# Fitting a nanobody to the RNA-binding protein KhpA

A binder that covers an acidic side chain takes away its water and must offer something in return, usually a hydrogen bond or an opposite charge. This site on KhpA, an RNA-binding protein from Actinomycetota, mixes such side chains with nonpolar ones and with exposed backbone, along a strand and at the start of the chain. A nanobody has to accommodate all of them with its three binding loops, CDR1, CDR2 and CDR3.

The target sequence, which may be one domain of the protein, is: MSDLAPRAHAVLAHLCTSIVDHPDEVSIETVVDGDKAVRFDVSVHNEDMGRVIGRRGRVASAIRTVVNAAGSTEGVSCKVEFID

The starting nanobody is: DVQLVESGGGLVNPGGSLRLSCAASGRTFSDYYMGWFRQAPGKEREFVVAILLTGTTLDAVSLEGRFTISRDNAKNTVYLQINSLRPEDTAVYYCASIRIRYRANGRFTVKPDYWGQGTLVTVSS

Modelled complex:
């Protein structure tokens, strides 16, 4: 769990594991991206990438919005990147 | 990039205590998670303990809390306090900057980025 934005990390983990077919393959790395700013690098099973991105990127956009909102309650700007 | 230099190793008696230091230079120290690893003769380097940006610590379960990490961001320094030393603690101790990857089940892996050169701790009888 991220120590800078633990709620945002938990929300991201929950959303990703709820969406995918292979929740045990979900992993998240927190990268410091400046003062009070982090980027979460999310890895999922390759068969699940389409699920987390969604049509026209709509699922990824929704995930980013919710995670950044959670990070705001912790005073931290949070970006999300889905890595292959 | 960050450069790391360990110090404080030496010869100690069983049951004793030792405090290691790791001085960092280069990029802003406060942006790094930091950790200690050790390598005993004939063994692979193993994770000991990490400290995150807010002071949260992560310990290797097998070491039973005898190893305490702390950081002083004003001095760009990480410390390792080793208590109740045993002969099996004889190893070269390495400071590292690290990243941590969490799995959904709460397990984590520690990814070192930059290493110090190490400091030798020998526990004699």
């Amino acid at each position: 769990m991220s120590d800078l934005a633990p709620r945002a990390h938990a929300v991201l983990a929950h959303l990703c594991t709820s969406i995918v077919d292979h929740p045990d393959e979900v992993s998240i790395e927190t990268v410091v991206d400046g003062d009070k700013a982090v980027r979460f690098d999310v890895s999922v099973h390759n068969e699940d990438m389409g699920r987390v991105i969604g049509r026209r990127g709509r699922v990824a956009s929704a995930i980013r919005t919710v995670v950044n909102a959670a990070g705001s309650t912790e005073g931290v700007s949070c970006k999300v990147e889905f890595i292959d | 990039d960050v450069q790391l230099v360990e110090s404080g190793g030496g010869l100690v008696n069983p049951g004793g205590s030792l405090r290691l230091s790791c001085a960092a230079s280069g990029r802003t120290f406060s942006d790094y998670y930091m950790g200690w690893f050790r390598q005993a003769p004939g063994k692979e380097r193993e994770f000991v303990v990490a400290i995150l940006l807010t002071g949260t610590t992560l310990d290797a379960v097998s070491l039973e809390g005898r190893f305490t990490i702390s950081r002083d961001n004003a001095k760009n320094t990480v410390y390792l306090q080793i208590n109740s030393l045993r002969p099996e603690d004889t190893a070269v101790y390495y400071c590292a900057s690290i990243r941590i990857r969490y799995r959904a089940n709460g397990r984590f892996t520690v990814k070192p980025d930059y290493w110090g050169q190490g400091t030798l701790v020998t526990v004699s009888s």

All structures and outcomes here are computed predictions, and none comes from an assay. Residues are numbered sequentially along each chain, without an antibody numbering scheme. Substitutions are always in the nanobody, and each mutant is made from and compared with the reference, the best design so far.

## Leucine 53 to tyrosine, threonine 54 to lysine, arginine 99 to histidine

In CDR2, Leu53 and Thr54 hydrogen-bond to target Asp3, and Leu53 lies against target Leu4. In CDR3, Arg99 forms a salt bridge with target Glu29.

The modelled interface deteriorates sharply, leaving no reliable pose. A short, mostly neutral histidine is unlikely to preserve the salt bridge, but any of the substitutions could be responsible.

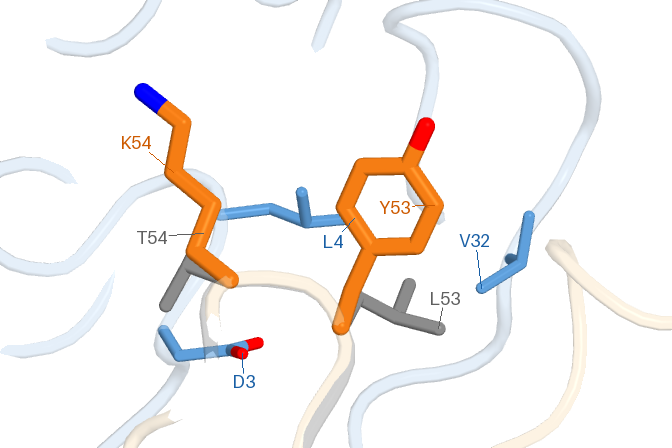
Leucine 53 to tyrosine and threonine 54 to lysine are overlaid on the reference pose near Asp3, Leu4 and Val32, with old side chains gray, new ones orange and target residues blue. Only one of the repeated predictions is pictured each time, with dashes for its possible hydrogen bonds; the discussion ignores those that don't recur across predictions.

## Leucine 52 to isoleucine, leucine 53 to glutamine, threonine 56 to arginine

All three positions lie near target Asp3: Leu52 rests on it, Leu53 bonds to it through the backbone, and Thr56 only grazes it.

This mutant cannot be placed with confidence, and the modelled interface deteriorates severely. Polar glutamine may be a poor neighbor for target Leu4, although its effect is not isolated.

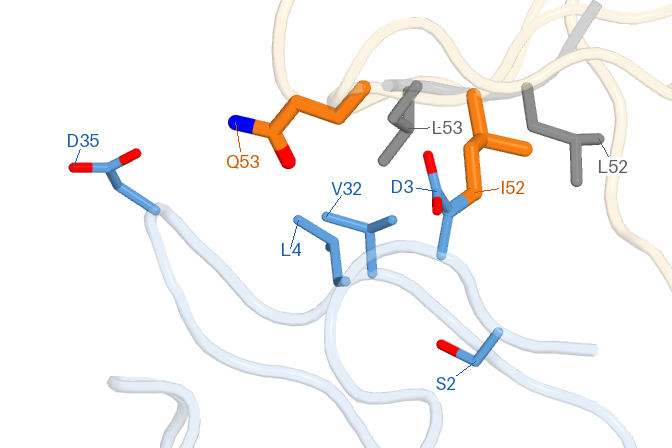
Leucine 53 to glutamine and leucine 52 to isoleucine are shown near target Asp3, Leu4 and Val32.

## Tyrosine 102 to arginine

Tyr102, in CDR3, touches target Met1 and His9, hydrogen-bonds to the Met1 backbone, and pairs its own backbone with that of target Ile28.

The result is a large deterioration of the modelled interface. Arg102 keeps the hydrogen bonds, and binder Ile100 gains a backbone bond to target Thr30, but the His9 contact disappears. A positive charge may be unwelcome so near a histidine and the target's amino terminus.

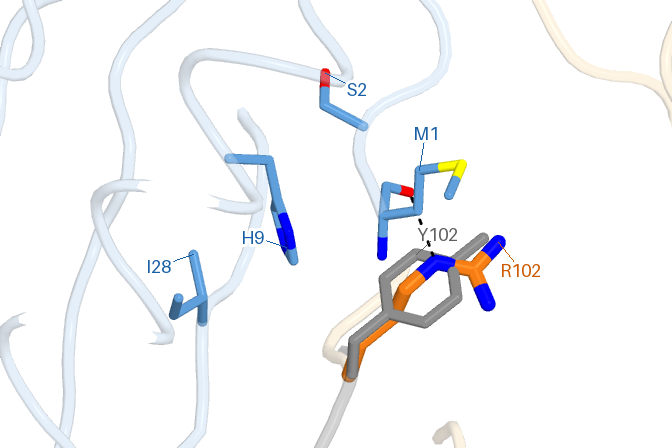
Tyrosine 102 to arginine is shown with target Met1, His9 and Ile28.

## Leucine 52 to glutamine, threonine 54 to glutamine

Leu52 and Thr54 both press against target Asp3, and Thr54 bonds to it through backbone and side chain.

Here the modelled interface deteriorates greatly, and no dependable pose emerges. Glutamine can donate hydrogen bonds, but two flexible, polar side chains may fit less snugly around the aspartate.

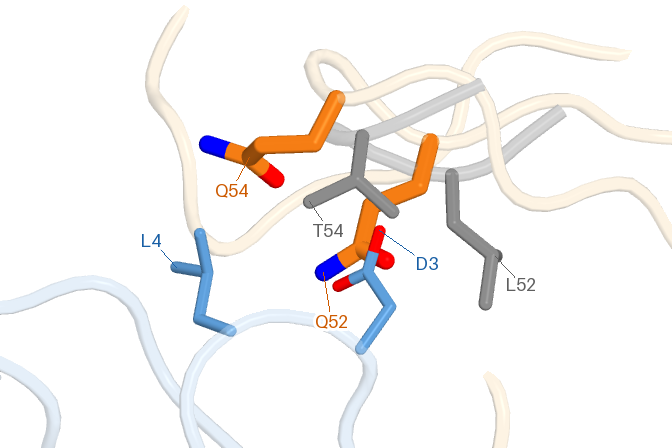
Both glutamine substitutions, at 52 and 54, are overlaid on the reference pose beside target Asp3 and Leu4.

## Leucine 53 to valine

Leu53 contacts target Leu4 and makes a backbone hydrogen bond to target Asp3.

The modelled interface holds about level, so the reference stays. Val53 keeps both interactions and adds target Val32. Binder Thr54 now reaches Leu4, while binder Arg101 loses touch with target Ile28. The smaller hydrocarbon seems adequate here, with gains and losses roughly cancelling.

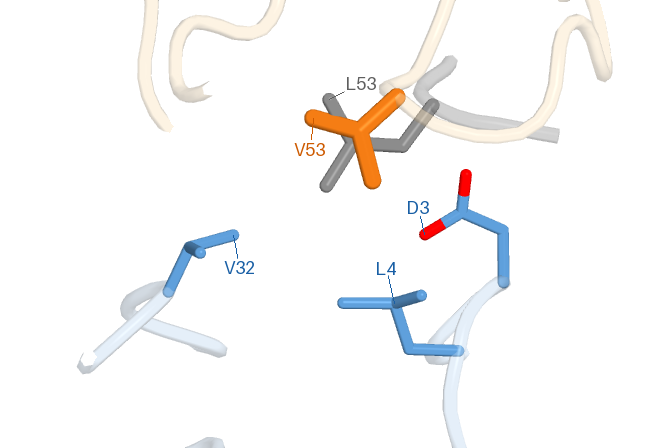
Leucine 53 to valine is shown with target Asp3, Leu4 and Val32.

## Leucine 52 to tyrosine, tyrosine 102 to leucine

Leu52 sits against target Asp3, while Tyr102 spans target Met1 and His9.

With the side chains exchanged, the modelled interface deteriorates steeply and the pose becomes uncertain. A ring may crowd position 52, and leucine at 102 has no polar group to offer, but the two effects cannot be separated.

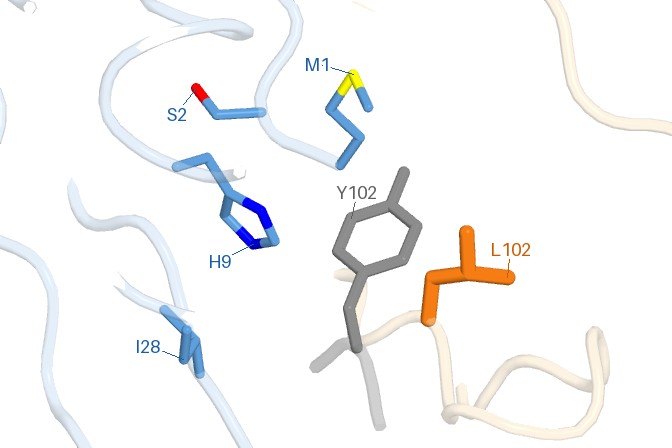
Tyrosine 102 to leucine is overlaid on the reference pose near target Met1, His9 and Ile28.

## Aspartate 31 to valine, leucine 53 to arginine

Asp31, in CDR1, only brushes target Val32. Leu53 lies against target Leu4.

A severe deterioration of the modelled interface follows, with no trustworthy pose. Placing a charge against the nonpolar Leu4 is a plausible cause, though Val31 may contribute.

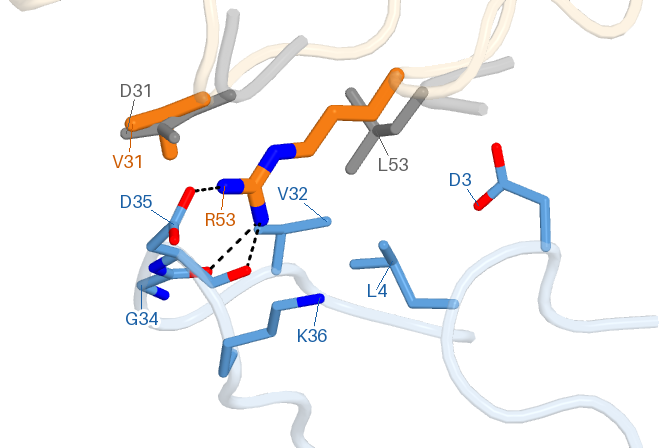
Leucine 53 to arginine and aspartate 31 to valine are shown near target Leu4, Val32 and Asp35.

## Threonine 54 to leucine, arginine 101 to tyrosine, arginine 103 to isoleucine

Thr54 bonds to target Asp3. Arg101 lies along target Ser27, Ile28 and Glu29, forming a salt bridge with Glu29 and hydrogen bonds to Ser27 and the backbone of target Asp41. Arg103 skims the target from Asp24 to Ser27.

The modelled interface deteriorates drastically, and no pose is convincing. The mutant removes hydrogen-bond donors from two loops at once, which probably leaves target polar groups without partners.

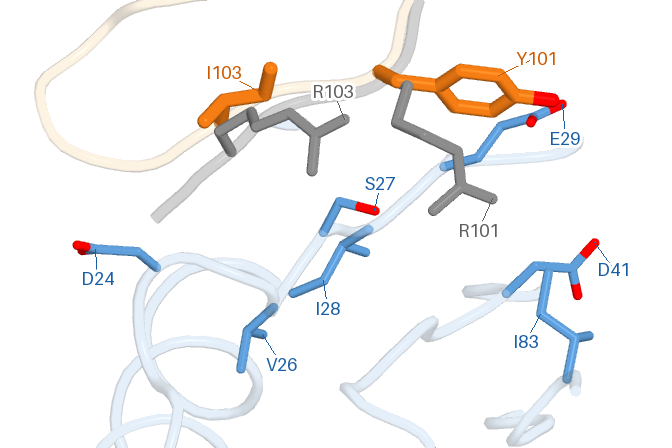
Arginine 101 to tyrosine and arginine 103 to isoleucine are overlaid on the reference pose near target Ser27, Glu29 and Asp41.

## Leucine 53 to histidine, threonine 54 to tyrosine, tyrosine 102 to asparagine

Leu53 and Thr54 meet the target at Asp3 and Leu4, and Tyr102 meets it at Met1, His9 and Ile28.

The modelled interface deteriorates. His53 keeps the leucine's contacts, Tyr54 trades the side-chain bond to Asp3 for one to target Lys36, and Asn102 adds a bond to His9. Binder Thr56 gains bonds to Asp3, while binder Tyr33 loses its own. These exchanges do not clearly explain the decline.

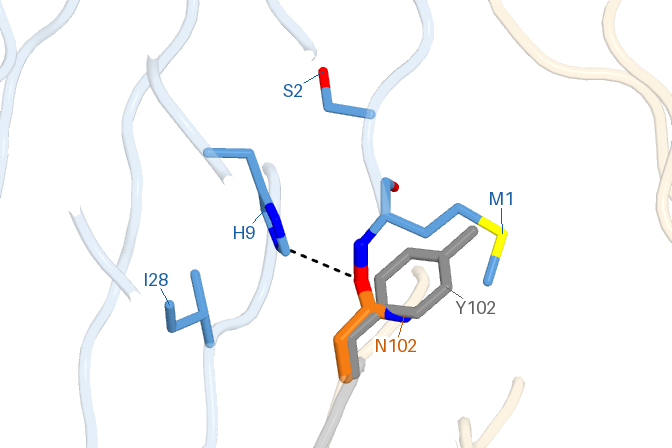
Tyrosine 102 to asparagine is shown with target Met1, His9 and Ile28.

## Aspartate 31 to arginine, tyrosine 102 to glutamate, arginine 103 to phenylalanine

Asp31 and Arg103 make only glancing contact with the target, whereas Tyr102 is well engaged with target Met1, His9 and Ile28.

The modelled interface improves, and all three substitutions enter the reference. Arg31 reaches target Gly34, Phe103 settles on target Ser27, and Glu102 retains the tyrosine's contacts. Binder Leu52 and Leu58 now touch Met1, and binder Leu53 touches target Val32. These gains apparently outweigh the loss of binder Tyr33's bond to target Asp3 and binder Lys111's salt bridge to target Glu29. Arginine may suit the acidic residues flanking Gly34, and glutamate the amino terminus, but no substitution earns the credit alone.

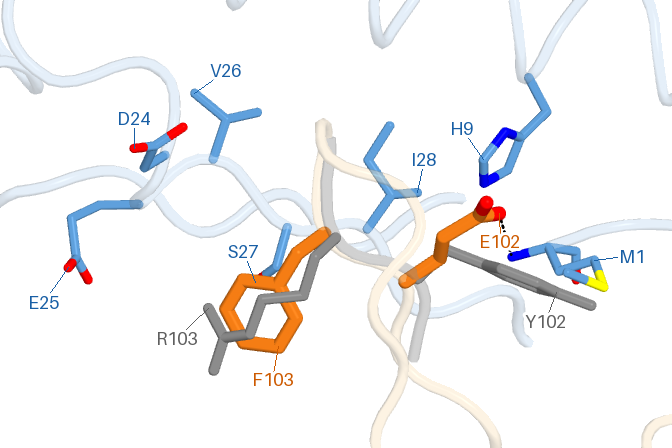
Tyrosine 102 to glutamate and arginine 103 to phenylalanine are shown with target Met1, His9, Ser27 and Ile28.

## Tyrosine 32 to leucine, threonine 54 to arginine

Tyr32, in CDR1, has no persistent target contact. Thr54 bonds to target Asp3 through backbone and side chain.

Together they improve the modelled interface, and both are carried forward. Leu32 also lacks steady contact. Arg54 keeps the backbone bond and lies across Asp3 and target Leu4, while binder Gly55 and Thr56 gain bonds to Asp3. Arg54 makes no salt bridge, so the loop may simply close better around the aspartate. An indirect effect of Leu32 remains possible.

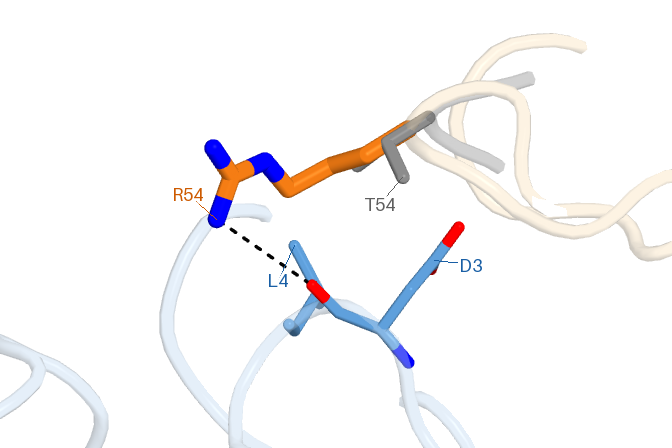
Threonine 54 to arginine is shown with target Asp3 and Leu4.

## Arginine 101 to tyrosine

Arg101 stretches along the target strand from Ser27 to Glu29, pairing with Glu29 and bonding to Ser27 and the Asp41 backbone.

This single substitution makes the modelled interface deteriorate sharply. Tyr101 merely rests on Glu29, and binder Ala104 loses its backbone bond to target Val26. New bonds from binder Tyr33 to target Thr30 and binder Glu102 to target His9 do not compensate. Arginine's charge and multiple donors seem to secure CDR3 in a way that a phenol cannot.

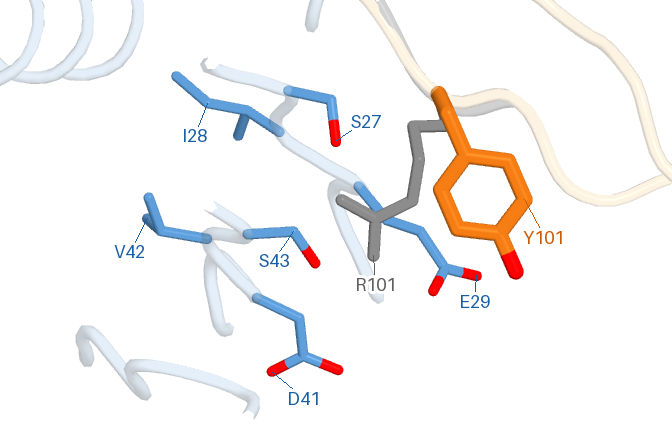
Arginine 101 to tyrosine is shown with target Ser27, Ile28, Glu29 and Asp41.

## Serine 30 to histidine, arginine 101 to tyrosine, phenylalanine 103 to threonine

Ser30, in CDR1, scarcely reaches target Asp35. Arg101 holds the target strand, and Phe103 covers target Ser27.

The deterioration of the modelled interface is large, and no credible pose remains. Tyr101 is damaging by itself, so it could account for much of this, and its companions evidently do not rescue it.

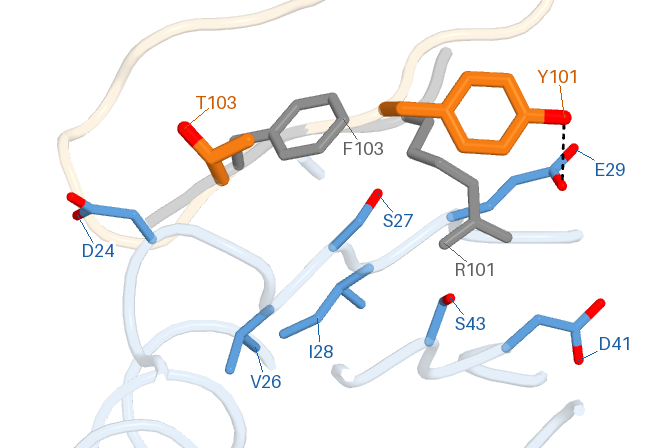
Arginine 101 to tyrosine and phenylalanine 103 to threonine are shown near target Ser27, Glu29 and Asp41.

## Leucine 53 to valine

In the current reference, Leu53 touches both Leu4 and Val32 of the target and bonds to target Asp3 through its backbone.

The modelled interface improves, and Val53 joins the reference. It keeps both nonpolar contacts but gives up the bond, while binder Arg31 gains contact with target Asp33 and a hydrogen bond to its backbone. The shorter side chain may let CDR1 approach more closely. That would explain why the same substitution is neutral in the starting design, which lacks Arg31.

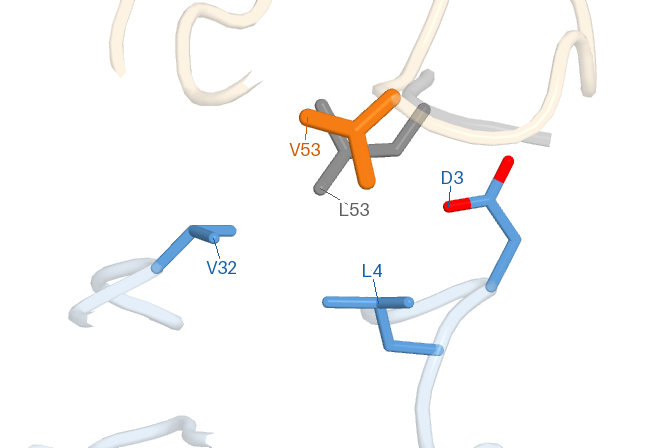
Leucine 53 to valine is shown with target Asp3, Leu4 and Val32.

## Arginine 54 to asparagine, arginine 99 to glutamine, arginine 101 to asparagine

Arg54 lies over target Asp3 and Leu4, Arg99 pairs with target Glu29, and Arg101 bonds to target Ser27 and Asp41.

With all three replaced, the modelled interface deteriorates profoundly and the nanobody has no settled position. The amides can still donate hydrogen bonds, but probably lack the reach and charge that this acidic surface favors.

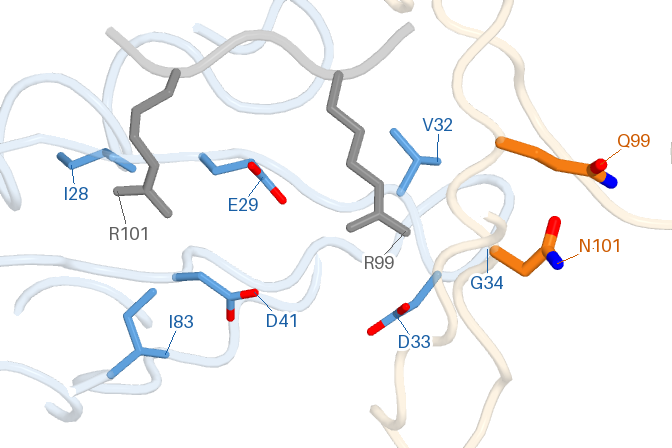
Arginine 101 to asparagine and arginine 99 to glutamine are overlaid on the reference pose near target Ile28, Glu29 and Asp41.

## Leucine 52 to phenylalanine, glycine 55 to alanine, threonine 56 to tryptophan

Leu52 touches target Met1 and Asp3. Gly55 and Thr56 bond to Asp3 through their backbones, and Thr56 adds its hydroxyl.

These substitutions cause the modelled interface to deteriorate. The backbone bonds survive and Trp56 reaches Met1 and target Pro6, but the hydroxyl bond is gone. Binder Phe52, Leu58 and Tyr33 all lose hold of Met1. The added bulk may disturb the fit around the target's first residues.

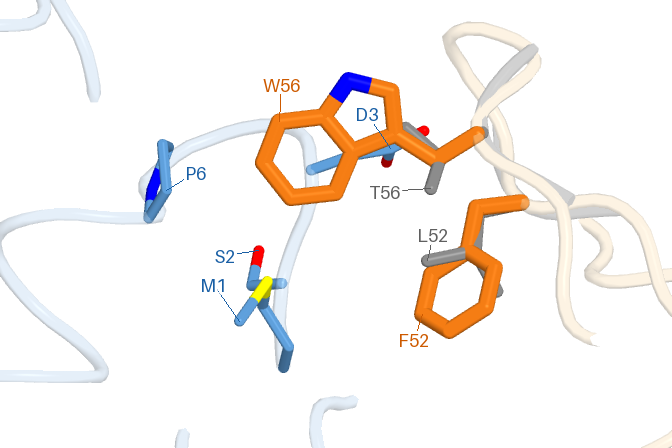
Threonine 56 to tryptophan and leucine 52 to phenylalanine are shown with target Met1, Asp3 and Pro6.

## Arginine 31 to threonine, tyrosine 33 to tryptophan, leucine 52 to alanine

Arg31 runs along target Val32, Asp33 and Gly34. Tyr33 bonds to the backbone of target Met1, and Leu52 contacts Met1 and Asp3.

The modelled interface deteriorates. Thr31 reaches only Val32, Trp33 hardly meets Met1, and Ala52 retains only Asp3. Shorter side chains at 31 and 52 and the missing hydroxyl at 33 probably loosen the fit, in unknown proportions.

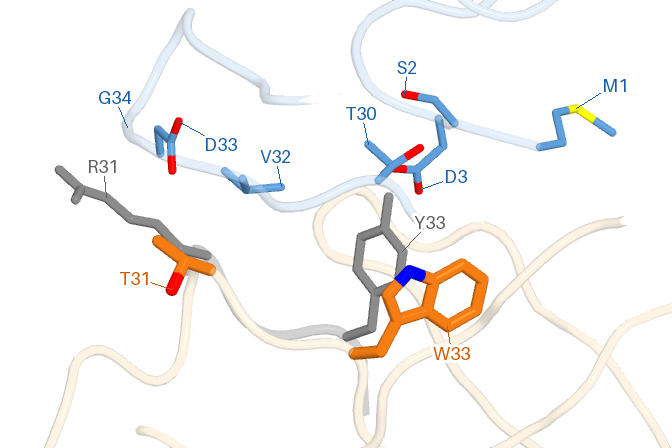
Arginine 31 to threonine and tyrosine 33 to tryptophan are shown near target Met1, Val32, Asp33 and Gly34.

## Arginine 31 to glycine, valine 53 to tryptophan, phenylalanine 108 to lysine

Arg31 covers the target from Val32 to Gly34, Val53 contacts target Leu4 and Val32, and Phe108, in CDR3, touches target Met1.

Deterioration of the modelled interface follows. Gly31 makes almost no contact, and Trp53 abandons the nonpolar pair for a bond to target Asp35. Lys108 still touches Met1, but binder Leu58 and Glu102 no longer pack there. One new polar bond seems poor payment for the lost packing.

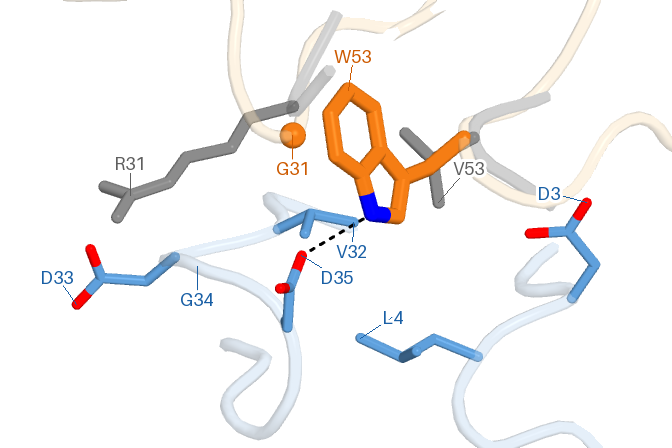
Arginine 31 to glycine and valine 53 to tryptophan are shown near target Leu4, Val32, Asp33 and Asp35.

## The resulting design

The best design overall carries Arg31, Leu32, Val53, Arg54, Glu102 and Phe103. Its modelled interface is confidently placed and improves greatly on the starting one.

Its sequence is: DVQLVESGGGLVNPGGSLRLSCAASGRTFSRLYMGWFRQAPGKEREFVVAILVRGTTLDAVSLEGRFTISRDNAKNTVYLQINSLRPEDTAVYYCASIRIREFANGRFTVKPDYWGQGTLVTVSS

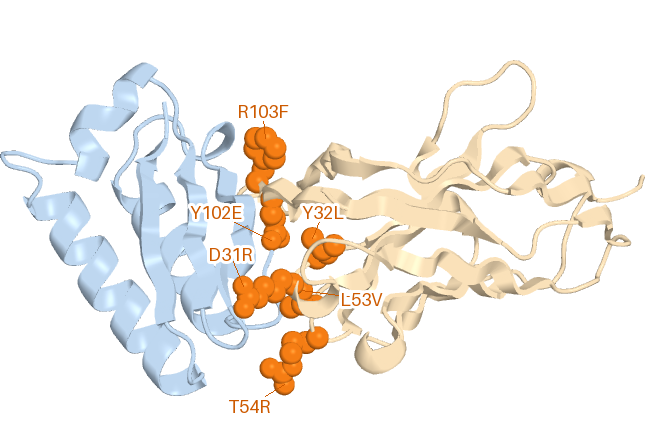
The whole final complex is shown with the target pale blue, the nanobody pale orange and the substituted side chains as orange spheres.

## What this target asks of a binder

Along the target strand, the predictions favor arginine at binder positions 99 and 101, for the salt bridge to Glu29 and the bonds to Ser27 and Asp41. Arg101 has the firmer evidence, since replacing it alone is very costly. The backbones of binder residues 102 and 104 pair with target Ile28 and Val26. Glutamate at 102 and phenylalanine at 103 fit this arrangement, whereas arginine at 102 is disfavored.

Around target Asp3, the predictions favor backbone hydrogen bonds from binder positions 54 to 56, with Arg54 lying across the aspartate and Thr56 supplying a hydroxyl. Position 53 suits a small hydrocarbon against target Leu4 and Val32, especially when a long arginine at 31 reaches target Asp33. Binder Tyr33, Leu52, Leu58 and Phe108 surround target Met1.

The changes to avoid are removing the arginines at 99 and 101, shortening position 31, and putting bulky or polar side chains at 52 and 53. Most of these warnings rest on mutants with several substitutions, so they describe predicted tendencies rather than the cost of any one residue.